User: The target is a CheW-like domain-containing protein.

Target sequence: MDWLMFGSFCVRFVCKGECFNVNWGEVLMLKQKTAGYVNKVVVLDTSTKWIYIGTLVEEDNSFFVLKEVDAFDVSDTALSKQEYVRMVKKDGVAPNRSKALVLKTIVTGITLVEDILI

Starting nanobody sequence: QVQLQESGGGLVQAGGSLRLSCAASGTIDSNYSAGWYRQAPGKEREFVAAISRSGYTEYADSVKGRFTISRDNAKNTVYLQMNSLKPEDTAVYYCAVLQPGRLSSKNPRYWGQGTQVTVSS

Backbone model:
Amino acid sequence: MDWLMFGSFCVRFVCKGECFNVNWGEVLMLKQKTAGYVNKVVVLDTSTKWIYIGTLVEEDNSFFVLKEVDAFDVSDTALSKQEYVRMVKKDGVAPNRSKALVLKTIVTGITLVEDILI
Amino acid sequence: QVQLQESGGGLVQAGGSLRLSCAASGTIDSNYSAGWYRQAPGKEREFVAAISRSGYTEYADSVKGRFTISRDNAKNTVYLQMNSLKPEDTAVYYCAVLQPGRLSSKNPRYWGQGTQVTVSS
Repeated sequence: MDWLMFGSFCVRFVCKGECFNVNWGEVLMLKQKTAGYVNKVVVLDTSTKWIYIGTLVEEDNSFFVLKEVDAFDVSDTALSKQEYVRMVKKDGVAPNRSKALVLKTIVTGITLVEDILI
Repeated sequence: QVQLQESGGGLVQAGGSLRLSCAASGTIDSNYSAGWYRQAPGKEREFVAAISRSGYTEYADSVKGRFTISRDNAKNTVYLQMNSLKPEDTAVYYCAVLQPGRLSSKNPRYWGQGTQVTVSS
């Protein structure tokens, strides 16, 4: 019985009592663009008025999972978005939520706070 | 526990100036934000100005261009320079400590005892 390889999906076989490290490992490896962001403070830009700044704990196909999050509506500050994230880089995050799940479909960009240019 | 002590209030004629000081003592986060609030008789306490540790500022619309907030981090002291004072600025002025990175807050972490500012016409 052959594996049908479509989108790196391969799960049906145990051959001779061996368990193959197959397509689920490869799918996880395809997410490497954000692998270096885990346990670091990130800015999530969104297609909404909301910005999320917090420590990236994990992610799945649908969500970024953040802890110690400053979730704010950009219309609620006199600072520009650029001024706000620069202030966060210099002064630290002011969390208003201990944990937040943010839908990936509304996220338009992810930036490490350490990569923000002053 | 954090203690805040305001000073520099008093009586001044309209058009005059005052400089308020707020000295902070106790165990404070080194990256705290600070602000000034005021409360006129019979009114709710309102935001005046705030400054982050690194110097980002925010002002209420009613004081922009007349008031300047500043800080000396080495002395744990925050200042409010009030110029072109109006009778409407008459209030008790309170210093407040805010979370790091907050400039507008409805629930500051610590309050001072207040200093009276009276502007006569």

The structures and binding effects are all predictions from modelled interfaces, not measurements.

What happens on changing the binder's Tyr56 to Phe?

Advisor: The predicted effect is neutral, so the parent sequence stays. Either ring at this CDR2 position rests against the target's Glu83, Arg86 and Met87, suggesting that the hydroxyl adds little.

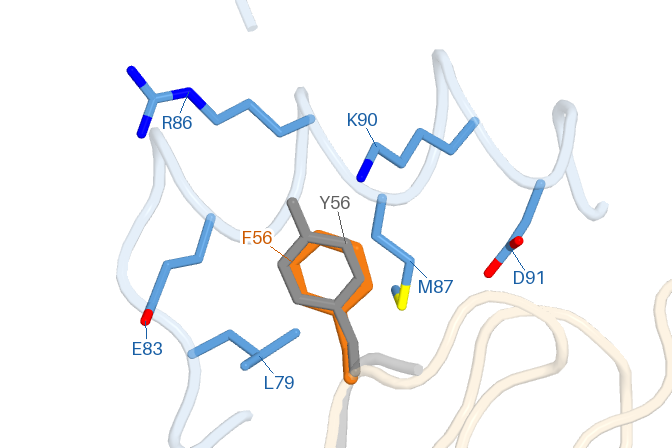
Tyr56 to Phe, with the old side chain gray, the new one orange, and target residues, including Glu83, Arg86 and Met87, blue. Throughout, dashed lines are the polar contacts of just the one model drawn; the description keeps to bonds found in a majority of the models.

User: What about Ser54 to Pro, also in CDR2?

Advisor: By the model, this variant is much less likely to bind. Serine lies against target Lys90 and hydrogen-bonds to target Asp91 through both backbone and side chain. Proline can donate neither bond, which may be why no reliable pose emerges.

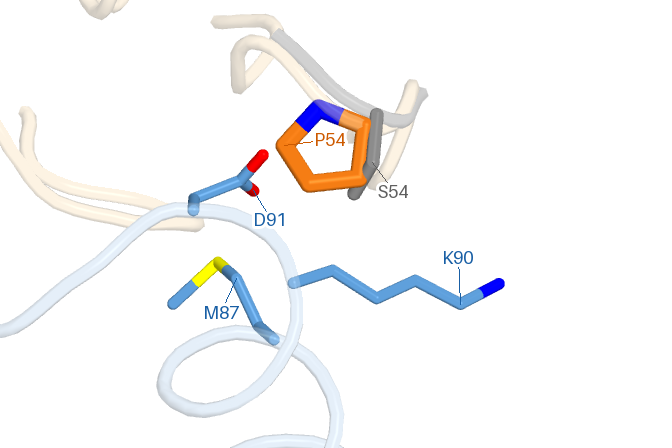
Ser54 to Pro, overlaid on the parent pose beside target Met87, Lys90 and Asp91.

User: And Gln99 to Pro, in CDR3?

Advisor: Predicted binding is essentially unchanged, and Gln99 stays. Glutamine only grazes target Ala94 and Pro95, and proline grazes Ala94, so there seems little to gain or lose.

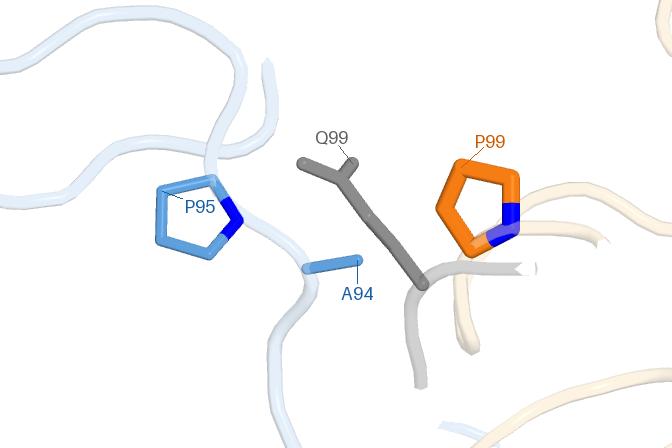
Gln99 to Pro, with target Ala94 and Pro95.

User: How does Tyr56 to Glu fare?

Advisor: The predicted effect is strongly negative. The model cannot place this variant with confidence. Glutamate removes the ring that covers target Met87 and would bring a negative charge near target Glu83; both may hurt.

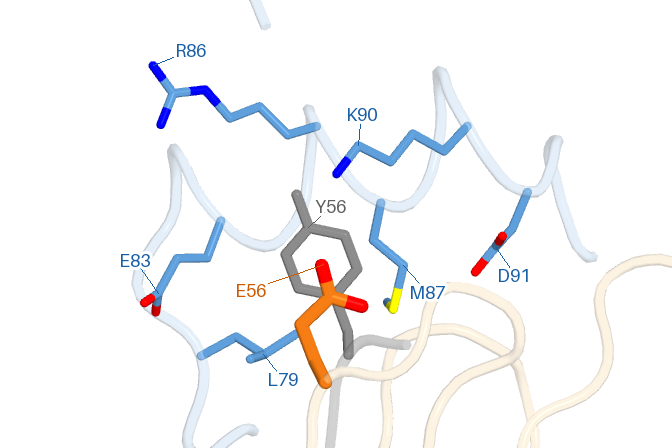
Tyr56 to Glu, with target Glu83, Arg86 and Met87.

User: What does Gly101 to Tyr do in CDR3?

Advisor: It makes binding less likely, by the model. Glycine lightly brushes target Tyr84, Met87, Gly92 and Ala94, while the variant has no dependable pose. The loop may lack room for a ring or need glycine's flexibility.

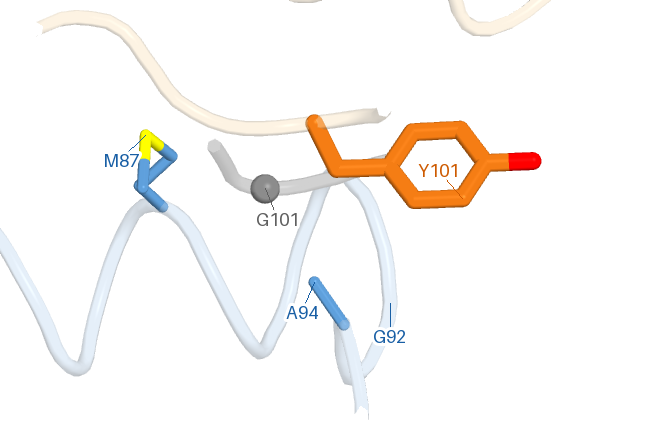
Gly101 to Tyr, with target Met87, Gly92 and Ala94.

User: And Ser52 to Phe, in CDR2?

Advisor: The predicted effect is negative. Serine sits against target Met87 and hydrogen-bonds to target Asp91. Phenylalanine cannot make that bond and probably crowds the site, and the variant's placement is uncertain.

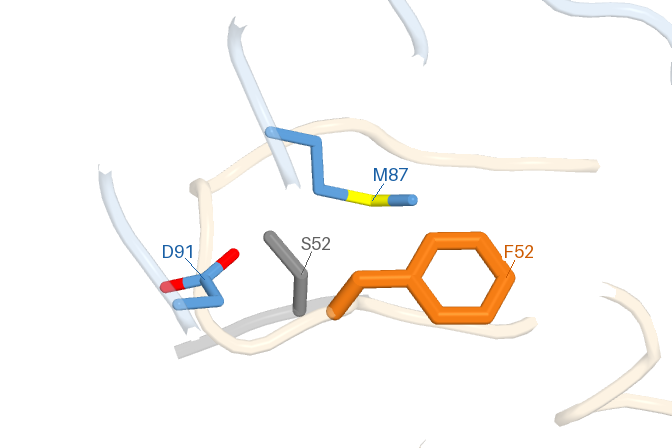
Ser52 to Phe, overlaid on the parent pose beside target Met87 and Asp91.

User: What about Arg102 to Leu, in CDR3?

Advisor: This variant is more likely to bind, by the model, and becomes the parent sequence. Arginine's salt bridge with target Asp70 gives way to leucine packing against target Leu79 and Met87. The pose shifts, and binder Leu103 loses its contact with Leu79. Covering this hydrophobic patch from position 102 appears to be worth more than the charge pair.

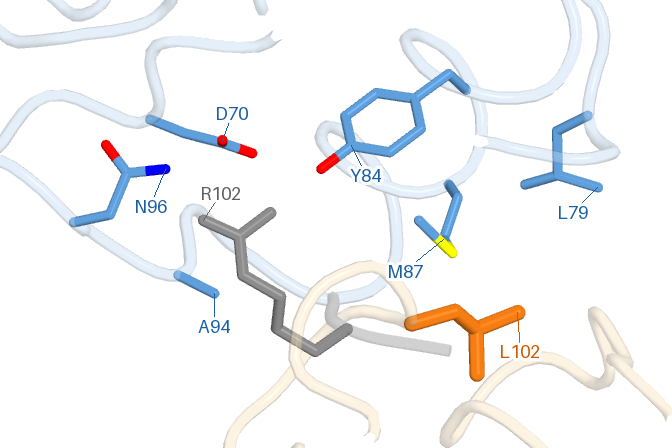
Arg102 to Leu, with target Asp70, Leu79 and Met87.

User: How does Ser54 to Gly compare with that parent sequence?

Advisor: Its predicted effect is strongly negative, with no settled pose. Glycine keeps a backbone NH but lacks the side chain that meets target Lys90 and bonds to target Asp91, so the backbone alone seems insufficient.

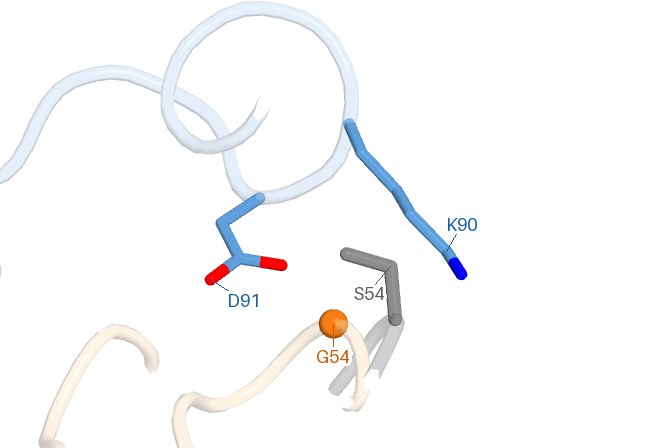
Ser54 to Gly, with target Lys90 and Asp91.

User: And Tyr56 to Pro?

Advisor: Binding becomes far less likely in the model. In the current parent sequence, tyrosine lies against target Leu79, Glu83 and Met87. Proline probably cannot span that surface and may distort the backbone; no convincing pose is found.

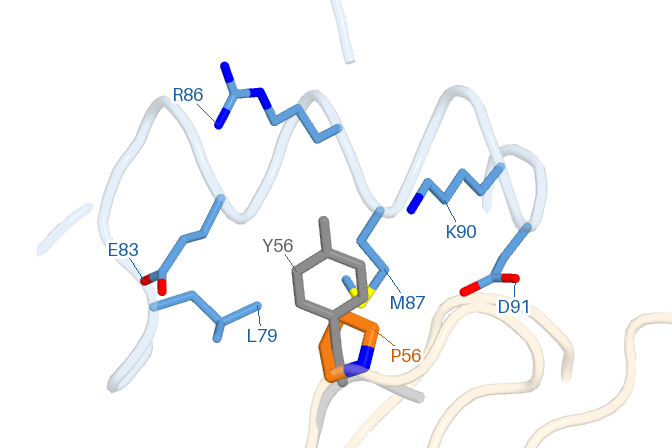
Tyr56 to Pro, overlaid on the parent pose beside target Leu79, Glu83 and Met87.

User: What about Tyr56 to Arg?

Advisor: The predicted effect is again strongly negative. Arginine could in principle pair with target Glu83, yet no reliable arrangement replaces tyrosine's packing. With both charges disfavored and phenylalanine tolerated, the aromatic ring looks like the important feature.

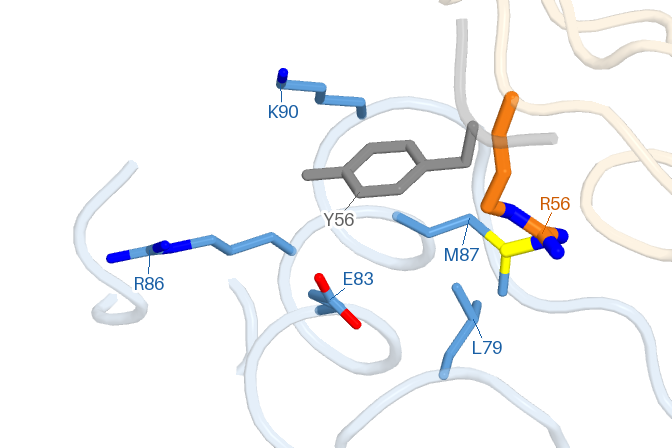
Tyr56 to Arg, with target Leu79, Glu83, Arg86 and Met87.

User: What does Ser54 to Tyr do?

Advisor: The model finds it much less likely to bind and cannot settle on a pose. Tyrosine's hydroxyl presumably sits too far out to reproduce serine's bond to target Asp91. Together with proline and glycine, this suggests a need for a small hydrogen-bond donor.

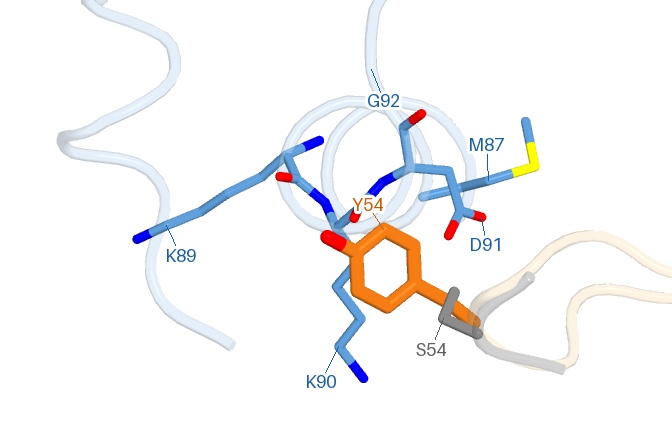
Ser54 to Tyr, overlaid on the parent pose beside target Lys90 and Asp91.

User: And Arg53 to His, in CDR2?

Advisor: The predicted effect is positive, and His53 joins Leu102 in the parent sequence. Both arginine and histidine make only glancing contact with target Asp91 here, so the contacts do not explain the gain.

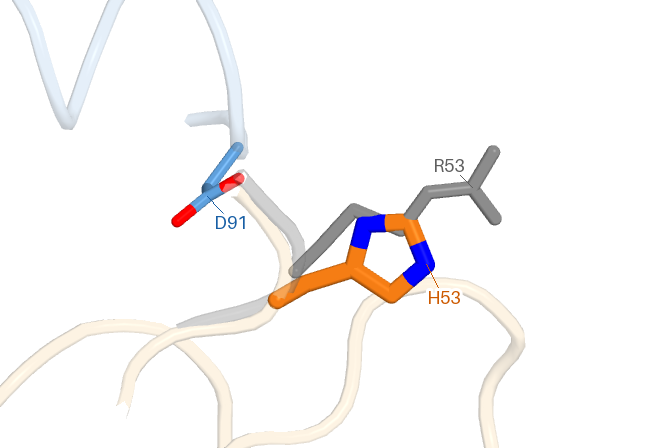
Arg53 to His, with target Asp91.

User: How does Glu58 to Thr, in CDR2, fare?

Advisor: It is far less likely to bind, by the model. Glutamate hydrogen-bonds to target Thr77 and the backbone of target Ala78, and also rests against that alanine. Threonine is probably too short to reach this loop, and the variant lacks a trustworthy pose.

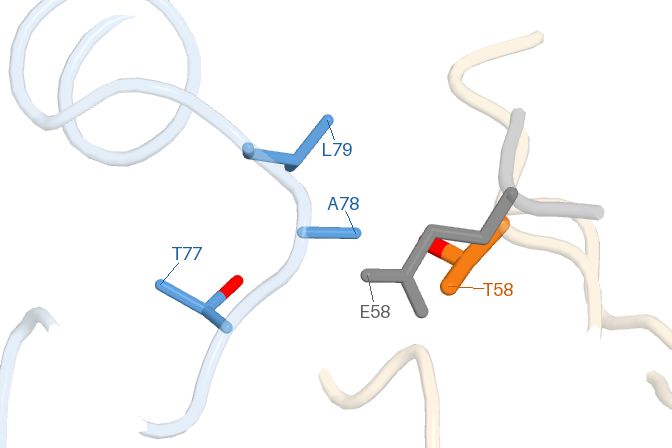
Glu58 to Thr, with target Thr77, Ala78 and Leu79.

User: What about Pro100 to Arg, in CDR3?

Advisor: The model makes this variant more likely to bind, so Arg100 is carried into the parent sequence. Proline only skims target Asp91 and Ala94, whereas arginine lies along target Gly92, Val93 and Ala94. No salt bridge appears, so the gain plausibly comes from the long side chain's packing.

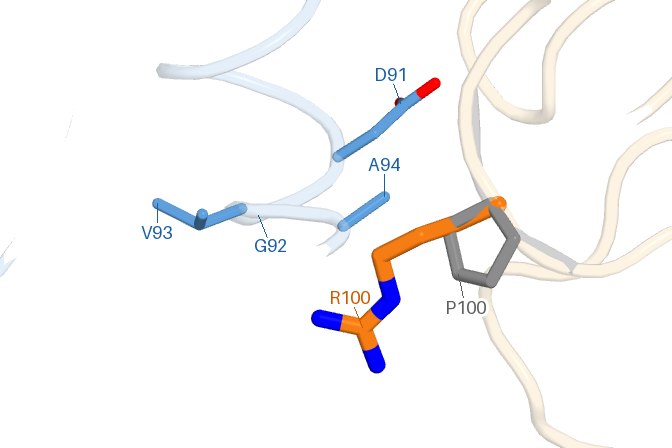
Pro100 to Arg, with target Asp91, Gly92, Val93 and Ala94.

User: And Leu103 to Met, also in CDR3?

Advisor: The predicted effect is strongly negative. Leucine nestles against target Phe72, Asp76 and Tyr84, but methionine holds no consistent contact. Binder Glu58 also loses its hydrogen bonds to target Thr77 and Ala78, and binder His53 loses a backbone bond to target Asp91 that the current parent sequence has. Leucine's branched shape may help seat the wider interface.

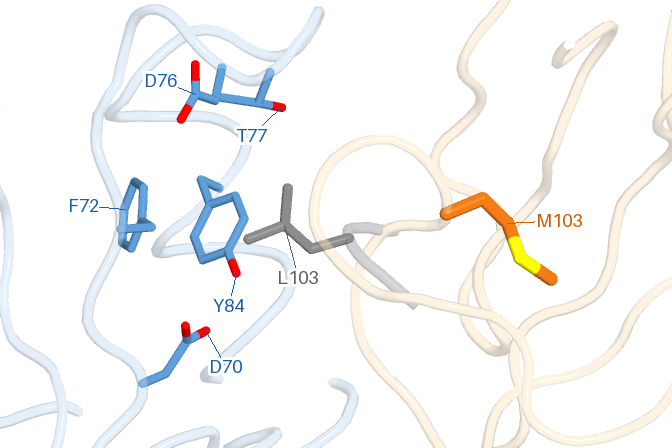
Leu103 to Met, with target Phe72, Asp76 and Tyr84.

User: What does Glu58 to Ser do?

Advisor: Binding is much less likely, by the model. Serine scarcely reaches target Ala78 and makes neither of glutamate's hydrogen bonds. As with threonine, a short hydroxyl side chain seems unable to replace the longer carboxylate.

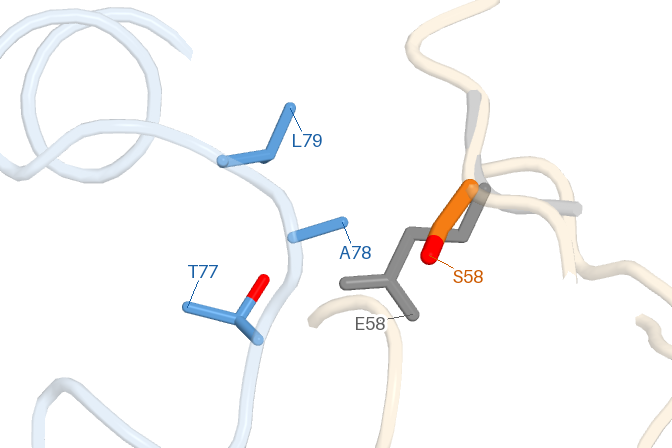
Glu58 to Ser, with target Thr77, Ala78 and Leu79.

User: How about Asn31 to Gln, in CDR1?

Advisor: This substitution has a large negative predicted effect. Asparagine fits against target Asp91 and hydrogen-bonds to its backbone. Glutamine merely brushes target Lys90, Asp91 and Gly92, and binder Leu103 loses contact with target Asp76. The extra methylene probably puts the amide out of position.

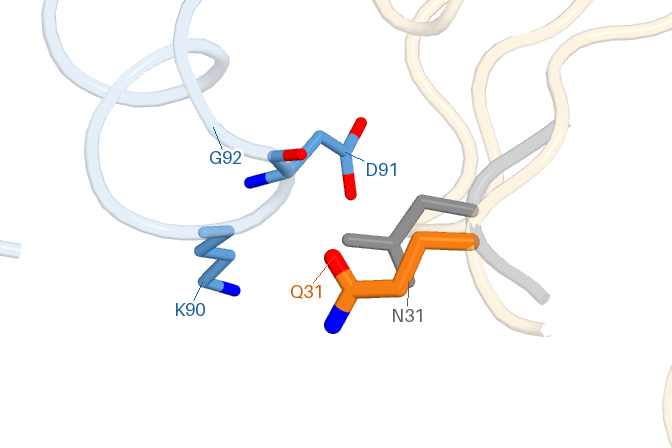
Asn31 to Gln, with target Lys90, Asp91 and Gly92.

User: And Arg100 to Tyr?

Advisor: By the model, the variant is far less likely to bind. Arginine's packing along target Gly92, Val93 and Ala94 shrinks to a light touch on Ala94. Binder Leu103 gains contact with target Thr77, but binder His53 loses its backbone bond to target Asp91. A rigid ring may follow this loop less well than a flexible chain.

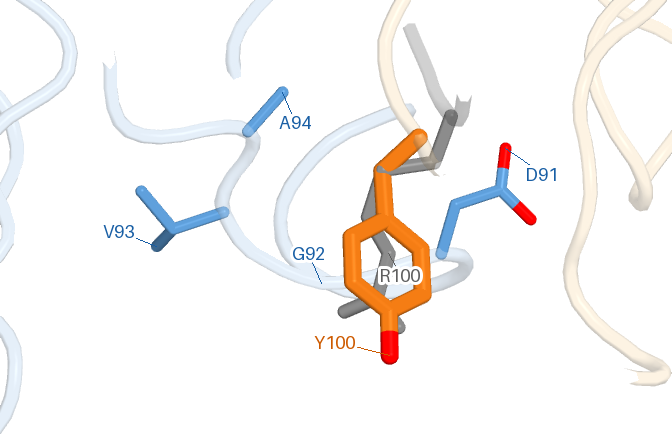
Arg100 to Tyr, with target Asp91, Gly92, Val93 and Ala94.

User: Which design comes out best, and what does this target want from a binder?

Advisor: The best design combines Arg102 to Leu, Arg53 to His and Pro100 to Arg. By the model, it is far more likely to bind than the starting nanobody, and its interface is confidently predicted.

Final sequence: QVQLQESGGGLVQAGGSLRLSCAASGTIDSNYSAGWYRQAPGKEREFVAAISHSGYTEYADSVKGRFTISRDNAKNTVYLQMNSLKPEDTAVYYCAVLQRGLLSSKNPRYWGQGTQVTVSS

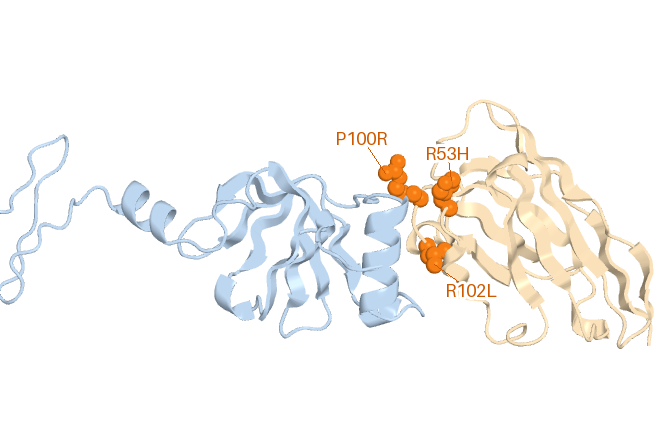
The whole final complex, with the target pale blue, the binder pale orange, and side chains that differ from the start as orange spheres.

The predictions favor compact polar side chains around target Asp91: binder Asn31, Ser52 and Ser54 all hydrogen-bond to it, as does the backbone of His53. Histidine is preferred to arginine at 53, for unclear reasons. Binder position 58 favors glutamate, which reaches target Thr77 and Ala78.

For packing, they favor an aromatic ring at binder position 56, against the target helix bearing Glu83, Arg86 and Met87. Leucine suits position 102, over target Leu79 and Met87, and position 103, against target Phe72, Asp76 and Tyr84. A long, flexible arginine at 100 follows the target loop from Gly92 to Ala94.

In the binder, the predictions argue against bulky rings at 52, 54, 100 and 101, proline or glycine at 54, proline or a charge at 56, and short side chains at 58. Even the conservative substitutions Asn31 to Gln and Leu103 to Met carry large predicted costs, suggesting that this target is sensitive to side-chain length and shape as well as chemistry.